Case Study: A Minibinder Against a Bacterial Nmd3 N-Terminal Domain-Containing Protein

The target is an Nmd3 N-terminal domain-containing protein from bacteria; the chain shown may be one domain of it.

Target sequence: MTQPSRKRGVEEKGQRTARSTDVYMSKDGMEVSYCTKCGVINRQKRWIMDPLELAQLKEDPSVGKIVCPACLKMQDKVPGGFLTLSGSYLGKHETEILELIKNTEEKSRNKNPLGRIMEIKQEGDVLTLLTTLDKLAEKLGKEIYKAHSGELNHQWSHGENYVRVNWKRDL

The binder is a minibinder of 75 residues.

Starting binder sequence: QSEAYPDDYIRFMKQLRDPKNTAETLEKRYETFKANMERYIAQAPDPAVPRELLEIGTEQYKKQLAKVEEREALQ

Co-folded model of the target and the binder:
């Protein structure tokens, strides 16, 4: 059996869609460019945030000016990940869980500045987050499961480059 | 069902950015998208979300169509 059992509280359905099919991640062909919205720098395949280098690049007219994949996804409201948190435990521990979410995003963003939380919305007793990258939603779900147990599942889209991550815990 | 609704929107928004689009393919894709979103709005207990998505999709469609039409005029 290739899926984790429910005794471990983690379930996965489907497979991740290849990133090469995500049109938001298309390359512009430039050696170096920066995002005019948020300032992330692209060098070939690597994205970094470096304010000192950005200042130098803004003075160079040969450097490309783009809108990065993360800003495009935020503009278009096209997430790579949906994270849903539910259950009676959530209301008693919401501050701890939100702090964990903030810290996890910060650490993830240091490694990949394209990974961002786009929206956090509470609808009744359910908390829903949208993320630009599927891997950020996965990481958030895994970190919450590690710290707070409960039940975690993933549902991969059929070729649309997004994941739905659901976490639930009741008292 | 909730998955089908976001899938239609996400698929359309990605289709808009296909570099192979012509003005004709964009217009056909937009009409399908608009019809689907109008159906979701009519059937939704709370239509605020599908209304927002229709507005975003329509705005982006107009931008992409303008780009394609400019490119075709230069050919």
């Amino acid at each position: 059996m290739t899926q984790p059992s429910r005794k471990r509280g983690v379930e996965e359905k489907g497979q991740r869609t290849a990133r090469s099919t995500d049109v938001y991640m298309s390359k512009d062909g430039m050696e170096v460019s920066y995002c005019t919205k948020c300032g992330v720098i692209n060098r070939q395949k690597r994205w970094i945030m470096d304010p000192l280098e950005l200042a130098q690049l803004k003075e160079d007219p040969s450097v490309g000016k783009i809108v990065c994949p993360a800003c495009l996804k935020m503009q278009d409201k096209v997430p790579g990940g949906f994270l849903t948190l539910s259950g009676s435990y959530l209301g008693k521990h919401e501050t701890e869980i939100l702090e964990l979410i903030k810290n996890t995003e910060e650490k993830s963003r240091n490694k990949n500045p394209l990974g961002r939380i786009m929206e956090i919305k509470q609808e009744g007793d359910v908390l829903t987050l949208l993320t630009t990258l599927d891997k950020l939603a996965e990481k958030l779900g895994k970190e919450i499961y590690k710290a707070h147990s409960g039940e975690l599942n993933h549902q991969w889209s059929h070729g649309e480059n997004y994941v739905r991550v659901n976490w639930k815990r009741d008292l | 069902q909730s998955e089908a609704y976001p899938d239609d929107y996400i698929r359309f928004m990605k289709q808009l950015r296909d570099p192979k689009n012509t003005a004709e393919t964009l217009e056909k894709r937009y009409e399908t998208f608009k019809a689907n979103m109008e159906r979701y709005i009519a059937q939704a207990p709370d239509p605020a979300v599908p209304r927002e998505l229709l507005e975003i999709g329509t705005e982006q469609y107009k931008k992409q169509l303008a780009k394609v039409e400019e490119r075709e005029a230069l050919q």

In the starting model, helix 1 and helix 3 of the binder faced the target. On helix 1, Y9 made a hydrogen bond to the backbone of target D76, I10 sat against target F82 and Y162, and M13 rested on target D76 and V78. Further along, K14 reached target V23, Y24, E160 and N161, while R17 paired with target D76 and touched Y24. On helix 3, E52 formed a salt bridge with target K77, and I56 covered target D76 and K77. The site therefore mixed greasy and aromatic surface with charges of both signs.

Every structure and every outcome described here was computed; nothing has been tested at the bench. Each trial was compared with the best design so far, and a substitution was carried forward only when the whole variant was predicted to be better.

1. The first trial made two substitutions on helix 1, Y9→D and K14→R. Y9 held the backbone of target D76 through its side chain; K14 lay against target V23 and Y24 and made hydrogen bonds to N161 and to the backbone of E160. Looking at Y9→D with K14→R, the predicted binding verdict was strongly unfavorable, and the starting design was kept. The variant could not be placed reliably on the target, so no new contacts can be read. A likely reason is that aspartate gave up the tyrosine ring and put a negative charge near acidic D76, though K14→R may have contributed.

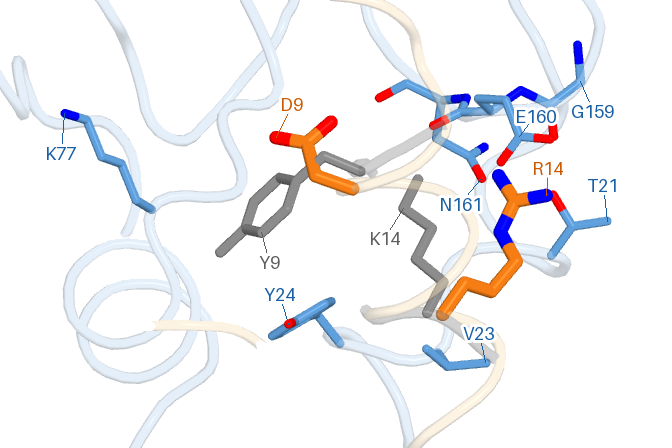
Close-up of Y9→D and K14→R laid onto the earlier design's pose, with the old side chains gray, the new ones orange, and target residues including Y24, K77, E160 and N161 blue. The close-ups each come from a single predicted structure, whose polar contacts are dashed; the text follows the consensus of the predictions, so the two can differ.

2. Helix 1 was changed again, with Y9→E and R11→H. Y9 had the same bond to the backbone of target D76, and R11 only grazed target E160. Y9→E and R11→H in the binder, when compared with the best design so far, produced far looser predicted binding, and the starting design stood. Again the model gave no trustworthy placement. Glutamate, like aspartate, replaces an aromatic ring with a negative charge, which probably suits this spot poorly; the separate effect of R11→H is unknown.

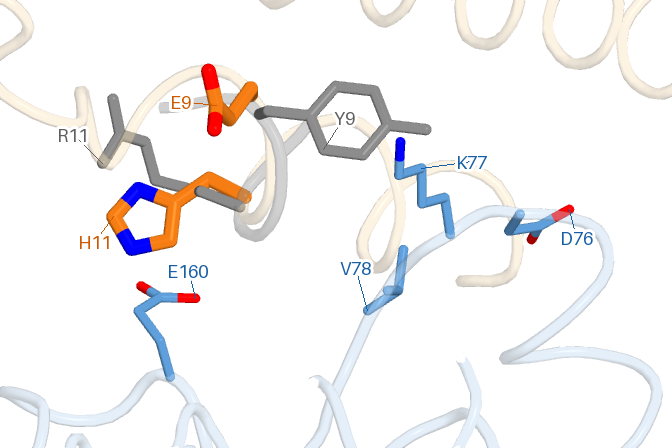
Close-up of Y9→E and R11→H laid onto the earlier design's pose, beside target D76, K77, V78 and E160.

3. Three substitutions fell on helix 3: E52→Q, L53→F and I56→P. E52 paired with target K77, L53 had no lasting contact, and I56 covered target D76 and K77. With these three introduced, what the model showed was much looser predicted binding, so the starting design was retained. No dependable interface remained to describe. Proline tends to break a helix, which may be the main reason, but the trial does not separate it from the lost charge at position 52 or the larger ring at 53.

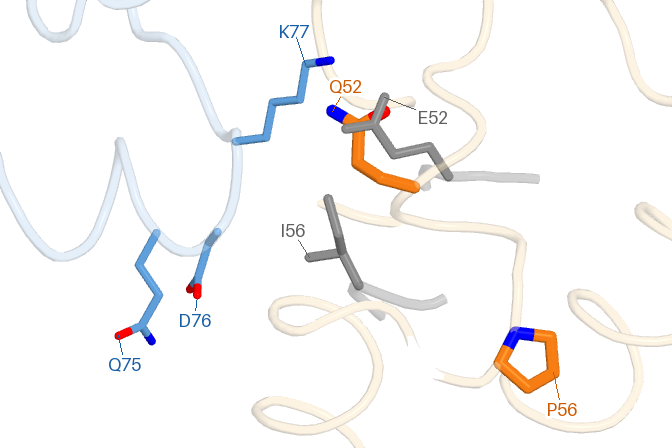
Close-up of I56→P and E52→Q laid onto the earlier design's pose, near target Q75, D76 and K77.

4. The next pair was P6→F on helix 1 and N36→D on helix 2. P6 just reached target R164, and N36 touched nothing on the target. Summary for P6→F with N36→D: a predicted improvement, and both were carried forward. F6 now lay against target F82, Y162 and R164, while D36 remained without contact. The whole pose also shifted: Y9 moved its hydrogen bond to the backbone of target K77 and gained F82 and L130, whereas M13 lost D76 and V78. The added aromatic surface at position 6 is a plausible cause, although the shift means it cannot take all the credit.

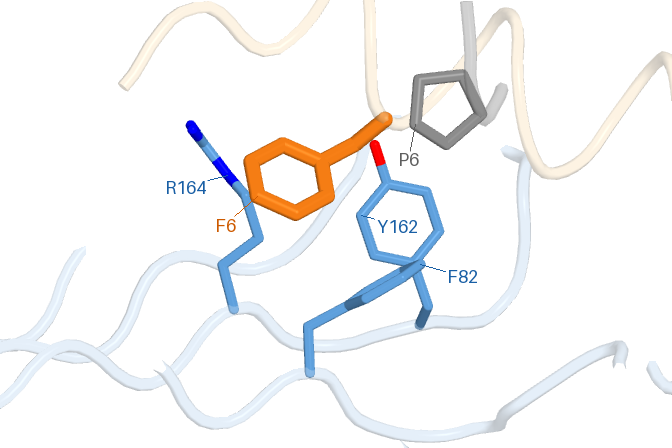
Close-up of P6→F with target F82, Y162 and R164.

5. From this new pose came I10→L, M13→P and E52→R. I10 covered target V78, P79, F82, E160 and Y162; M13 touched K77; E52 lay against K121 and E123, with hydrogen bonds to T128 and the backbone of E123. Looking at the three together, the predicted binding verdict was neutral, and the best design so far did not change. L10 kept only Y162, and P13 met V78. R52 paired with target E119 and bonded to T128, but sat near the like charges of K77 and K121. The pose shifted again, and gains and losses may simply have offset each other.

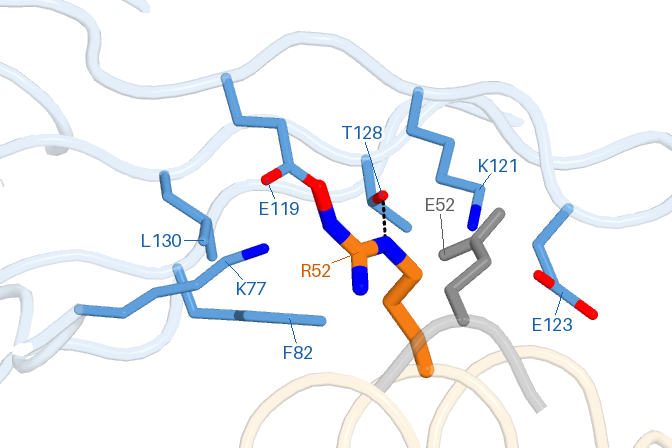
Close-up of E52→R among target residues including K77, E119, K121 and T128.

6. Two helix 3 positions changed next, V49→M and E52→W. V49 skimmed target T84, V126 and T128, and E52 had the contacts with K121, E123 and T128 just described. V49→M and E52→W in the binder, when compared with the best design so far, produced tighter predicted binding, and both were carried forward. W52 spread over target E119, I120, K121, T128, L129 and L130, while M49 reached F82 and T128. Some neighbors paid for this: Y9 lost L130, and A48 and R51 lost E123. The broad aromatic surface probably helped, but the two substitutions were not tested apart.

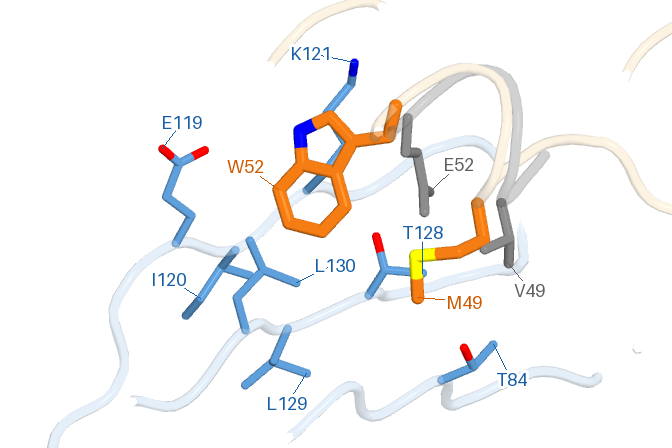
Close-up of E52→W and V49→M over target residues including E119, I120, K121 and T128.

7. This trial combined E3→Q, M13→W and M49→V. E3 lay against target R164, M13 against K77, and M49 against F82 and T128. With these introduced, what the model showed was far looser predicted binding, and the best design so far was kept. Yet contacts remained: position 3 made a backbone hydrogen bond to R164 and a side-chain one to N166, W13 met Y24 and V78, and V49 kept T128. F6 lost Y162 and W52 lost L129. These changes do not explain so large a drop; the bulk of W13 is one possible culprit.

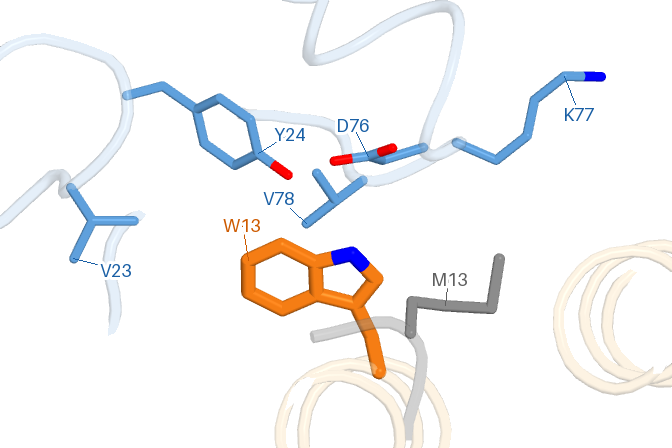
Close-up of M13→W near target V23, Y24, D76, K77 and V78.

8. Two acids were then made neutral, D46→N in a loop and E55→Q on helix 3. D46 brushed target V126, and E55 formed a salt bridge with target K121. Summary for D46→N with E55→Q: a neutral change, as predicted, so neither was carried forward. N46 still made only light contact, now with S86 as well as V126, and Q55 held K121 by a hydrogen bond. Keeping a polar link to K121 may have softened the loss of charge.

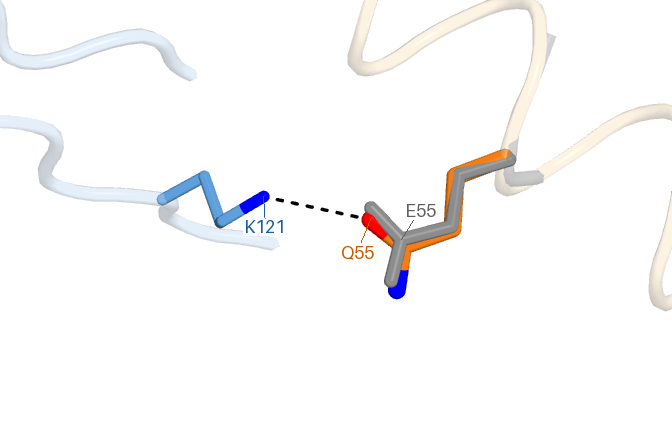
Close-up of E55→Q beside target K121.

9. Next came D7→N on helix 1 and E55→Y on helix 3. D7 made a hydrogen bond to target Y162, and E55 again paired with K121. Looking at D7→N with E55→Y, the predicted binding verdict was neutral, and the best design so far stood. N7 kept the bond to Y162, but Y55 found no stable partner. Elsewhere, E3 gained a hydrogen bond to H158 and I10 gained V78. The salt bridge to K121 thus appears dispensable in the model, perhaps because other contacts made up for it.

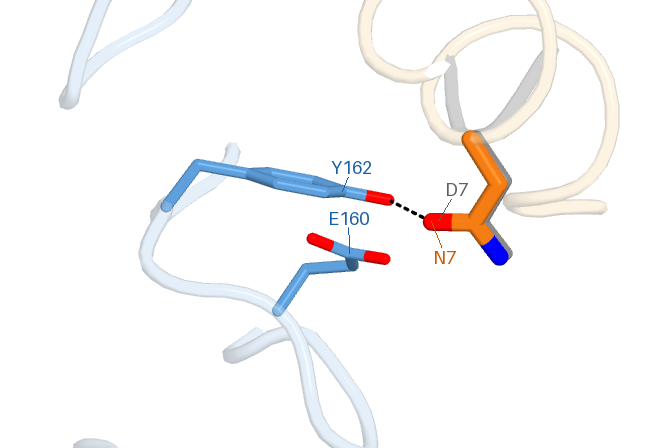
Close-up of D7→N with target E160 and Y162.

10. Positions 3 and 49 were revisited with E3→H and M49→I. E3 lay against target R164, and M49 against F82 and T128. E3→H and M49→I in the binder, when compared with the best design so far, produced equivalent predicted binding, and neither was kept. H3 stayed on R164 and added a hydrogen bond to it, while I49 turned to T84. K14 gained a bond to the backbone of E160 and A48 gained E123, but W52 lost L129 and L53 lost F82. Histidine is polar enough to keep company with R164, which fits the small effect.

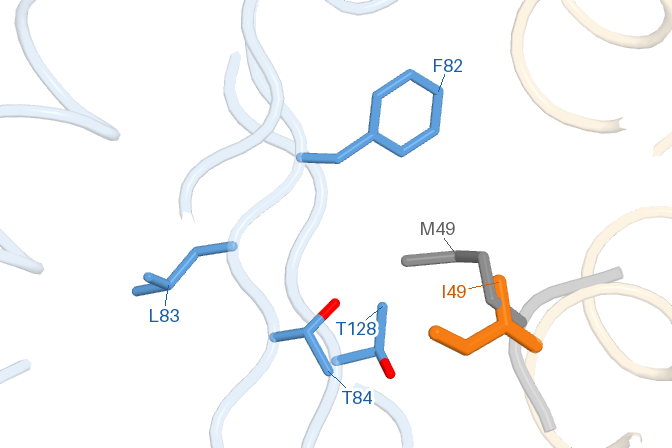
Close-up of M49→I among target F82, L83, T84 and T128.

11. D7→W and E55→R were tried together. D7 had its hydrogen bond to target Y162, and E55 its salt bridge with K121. With both introduced, what the model showed was looser predicted binding, and the best design so far was retained. W7 met Y162 through a backbone hydrogen bond instead, and R55 faced K121 with the same charge. K14 also lost V78, and Q60 lost its bond to the backbone of Q75. Repulsion between R55 and K121 is a reasonable suspect, since the uncharged residues tried at 55 did little harm, but D7→W may share the blame.

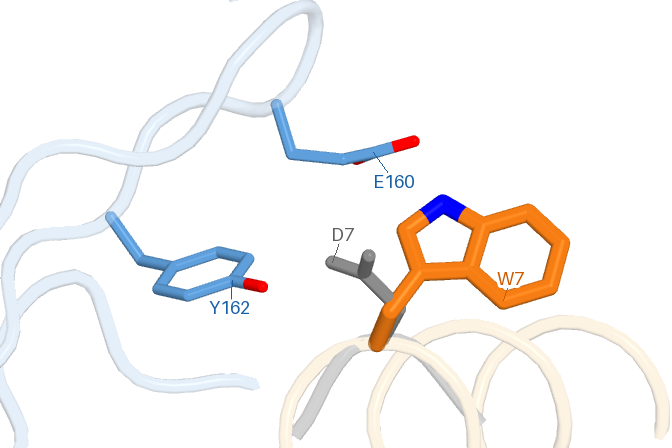
Close-up of D7→W with target E160 and Y162.

12. Helix 1 next received E3→K and R17→F. E3 lay against target R164; R17 paired with D76 and both touched and hydrogen-bonded to Y24. Summary for E3→K with R17→F: a predicted setback, and the best design so far was unchanged. K3 stayed beside R164, now with matching positive charge, and F17 touched only D76. Both substitutions discarded a favorable charge relationship, which probably explains the result, though not how much each one cost.

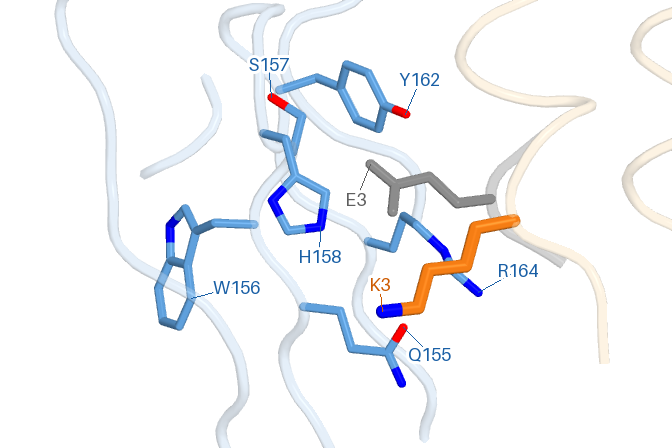
Close-up of E3→K near target residues including W156, H158, Y162 and R164.

13. The same two sites as in trial 10 were changed to E3→M and M49→G. E3 again lay against target R164, and M49 against F82 and T128. Looking at E3→M with M49→G, the predicted binding verdict was neutral, and nothing was carried forward. M3 settled over Q155, W156, S157 and Y162, with a backbone hydrogen bond to Q155, while G49 only skimmed F82. S2 and Y5 gained bonds to R164, and Y5 also reached F82; in exchange, Y9 and I10 lost F82 and K14 lost V78. New greasy contact at position 3 may have balanced the side chain removed at 49.

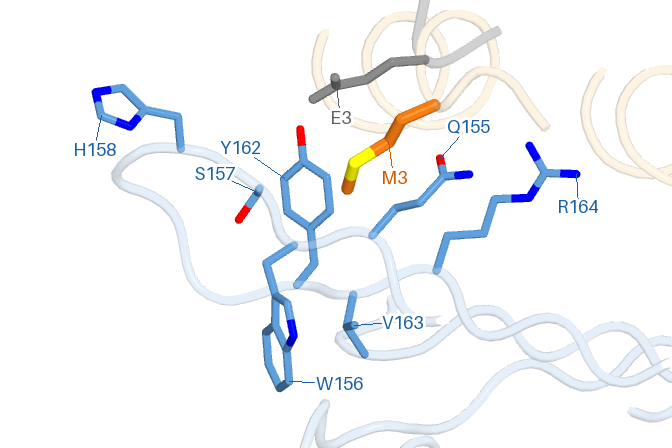
Close-up of E3→M over target residues including Q155, W156, S157 and Y162.

14. Three substitutions followed: M13→L, K14→S and A48→Y. M13 touched target K77, K14 lay on V78 and paired with E160, and A48 grazed E123 and V126. M13→L, K14→S and A48→Y in the binder, when compared with the best design so far, produced looser predicted binding, and that design was kept. L13 moved to V78 and Y48 made fuller contact with E123 and V126, but S14 reached nothing, and Q60 lost the backbone of Q75. Serine is short and uncharged, so the lost salt bridge to E160 is the likeliest cause.

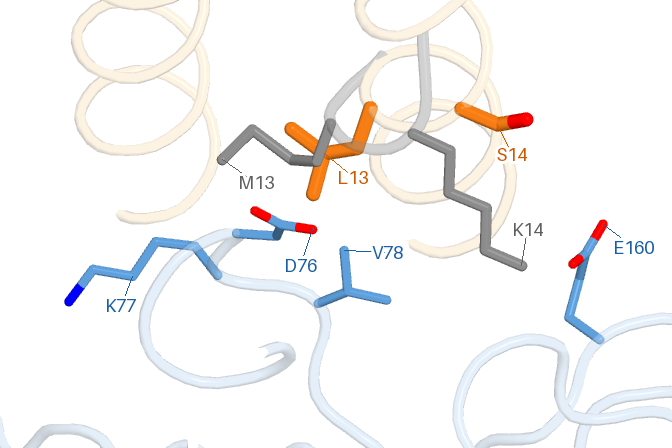
Close-up of M13→L and K14→S near target D76, K77, V78 and E160.

15. The last trial joined E31→A on helix 2 with M49→V and W52→F on helix 3. E31 had no target contact, M49 touched target F82 and T128, and W52 covered E119, I120, K121, T128, L129 and L130. With these introduced, what the model showed was tighter predicted binding, and all three were carried forward. F52 kept E119, I120, K121 and T128, V49 kept T128, and A31 remained clear of the target. Y9 regained L130, and A48 and R51 regained E123, while R17 lost its hydrogen bond to Y24. The smaller ring may have made room for these neighbors, but the three substitutions were not separated.

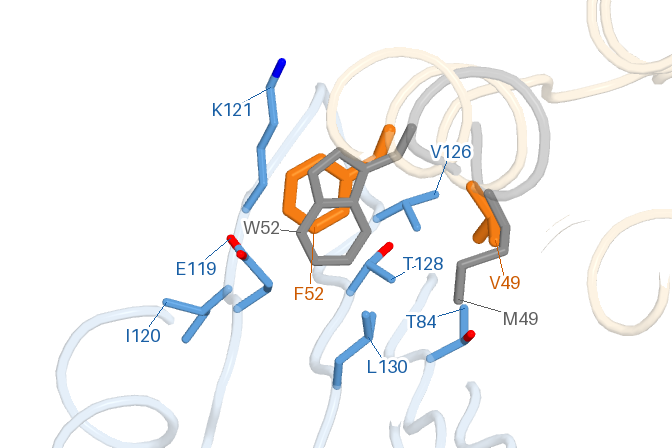
Close-up of W52→F and M49→V among target residues including E119, I120, K121, T128 and L130.

The design from trial 15 was the overall best, predicted to be far better than the start. It differs from the starting binder by P6→F, E31→A, N36→D and E52→F; position 49 had returned to its original valine.

Final binder sequence: QSEAYFDDYIRFMKQLRDPKNTAETLEKRYATFKADMERYIAQAPDPAVPRFLLEIGTEQYKKQLAKVEEREALQ

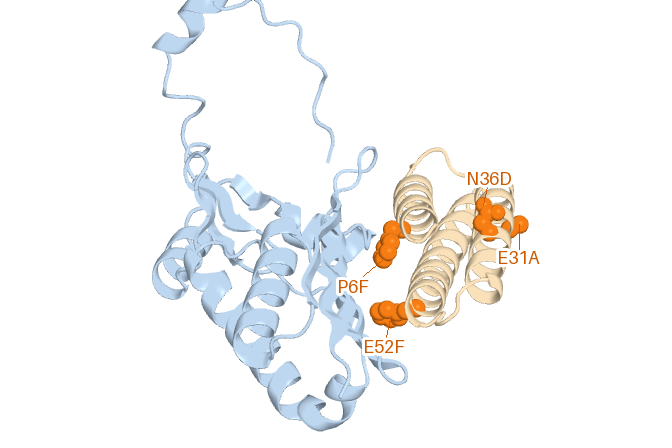
The whole final complex, with the target pale blue, the binder pale orange, and the side chains that differ from the start shown as orange spheres.

What this target wants from a binder, as far as the predictions show, is two helices doing different work. On helix 1, they favor an aromatic residue at position 6, against target F82, Y162 and R164, and tyrosine at 9, which combines a ring with a hydrogen bond to the target's backbone. Both acids tried at 9 went with severe losses, each alongside another substitution. Position 10 suits a greasy side chain. Position 14 favors lysine, which pairs with target E160, and 17 favors arginine, which pairs with D76; every variant that altered either was predicted to be worse, always in company. At 13, methionine remains the safest choice, with tryptophan and leucine both found in losing combinations.

On helix 3, position 52 favors a flat aromatic residue over target E119, I120, K121 and T128. Phenylalanine was in the final design, but its advantage over tryptophan was never isolated. Position 49 tolerated several sizes, so its neighbors seem to matter more. Position 56 is best left free of proline, although that warning rests on one combined trial.

Charge needs the most care at the edges. Near target R164, position 3 accepted histidine or methionine, but lysine appeared in a worse variant. Near K121, position 55 accepted neutral residues, while arginine accompanied a loss. The predictions therefore favor avoiding positive charge beside R164 and K121, and avoiding negative charge at position 9.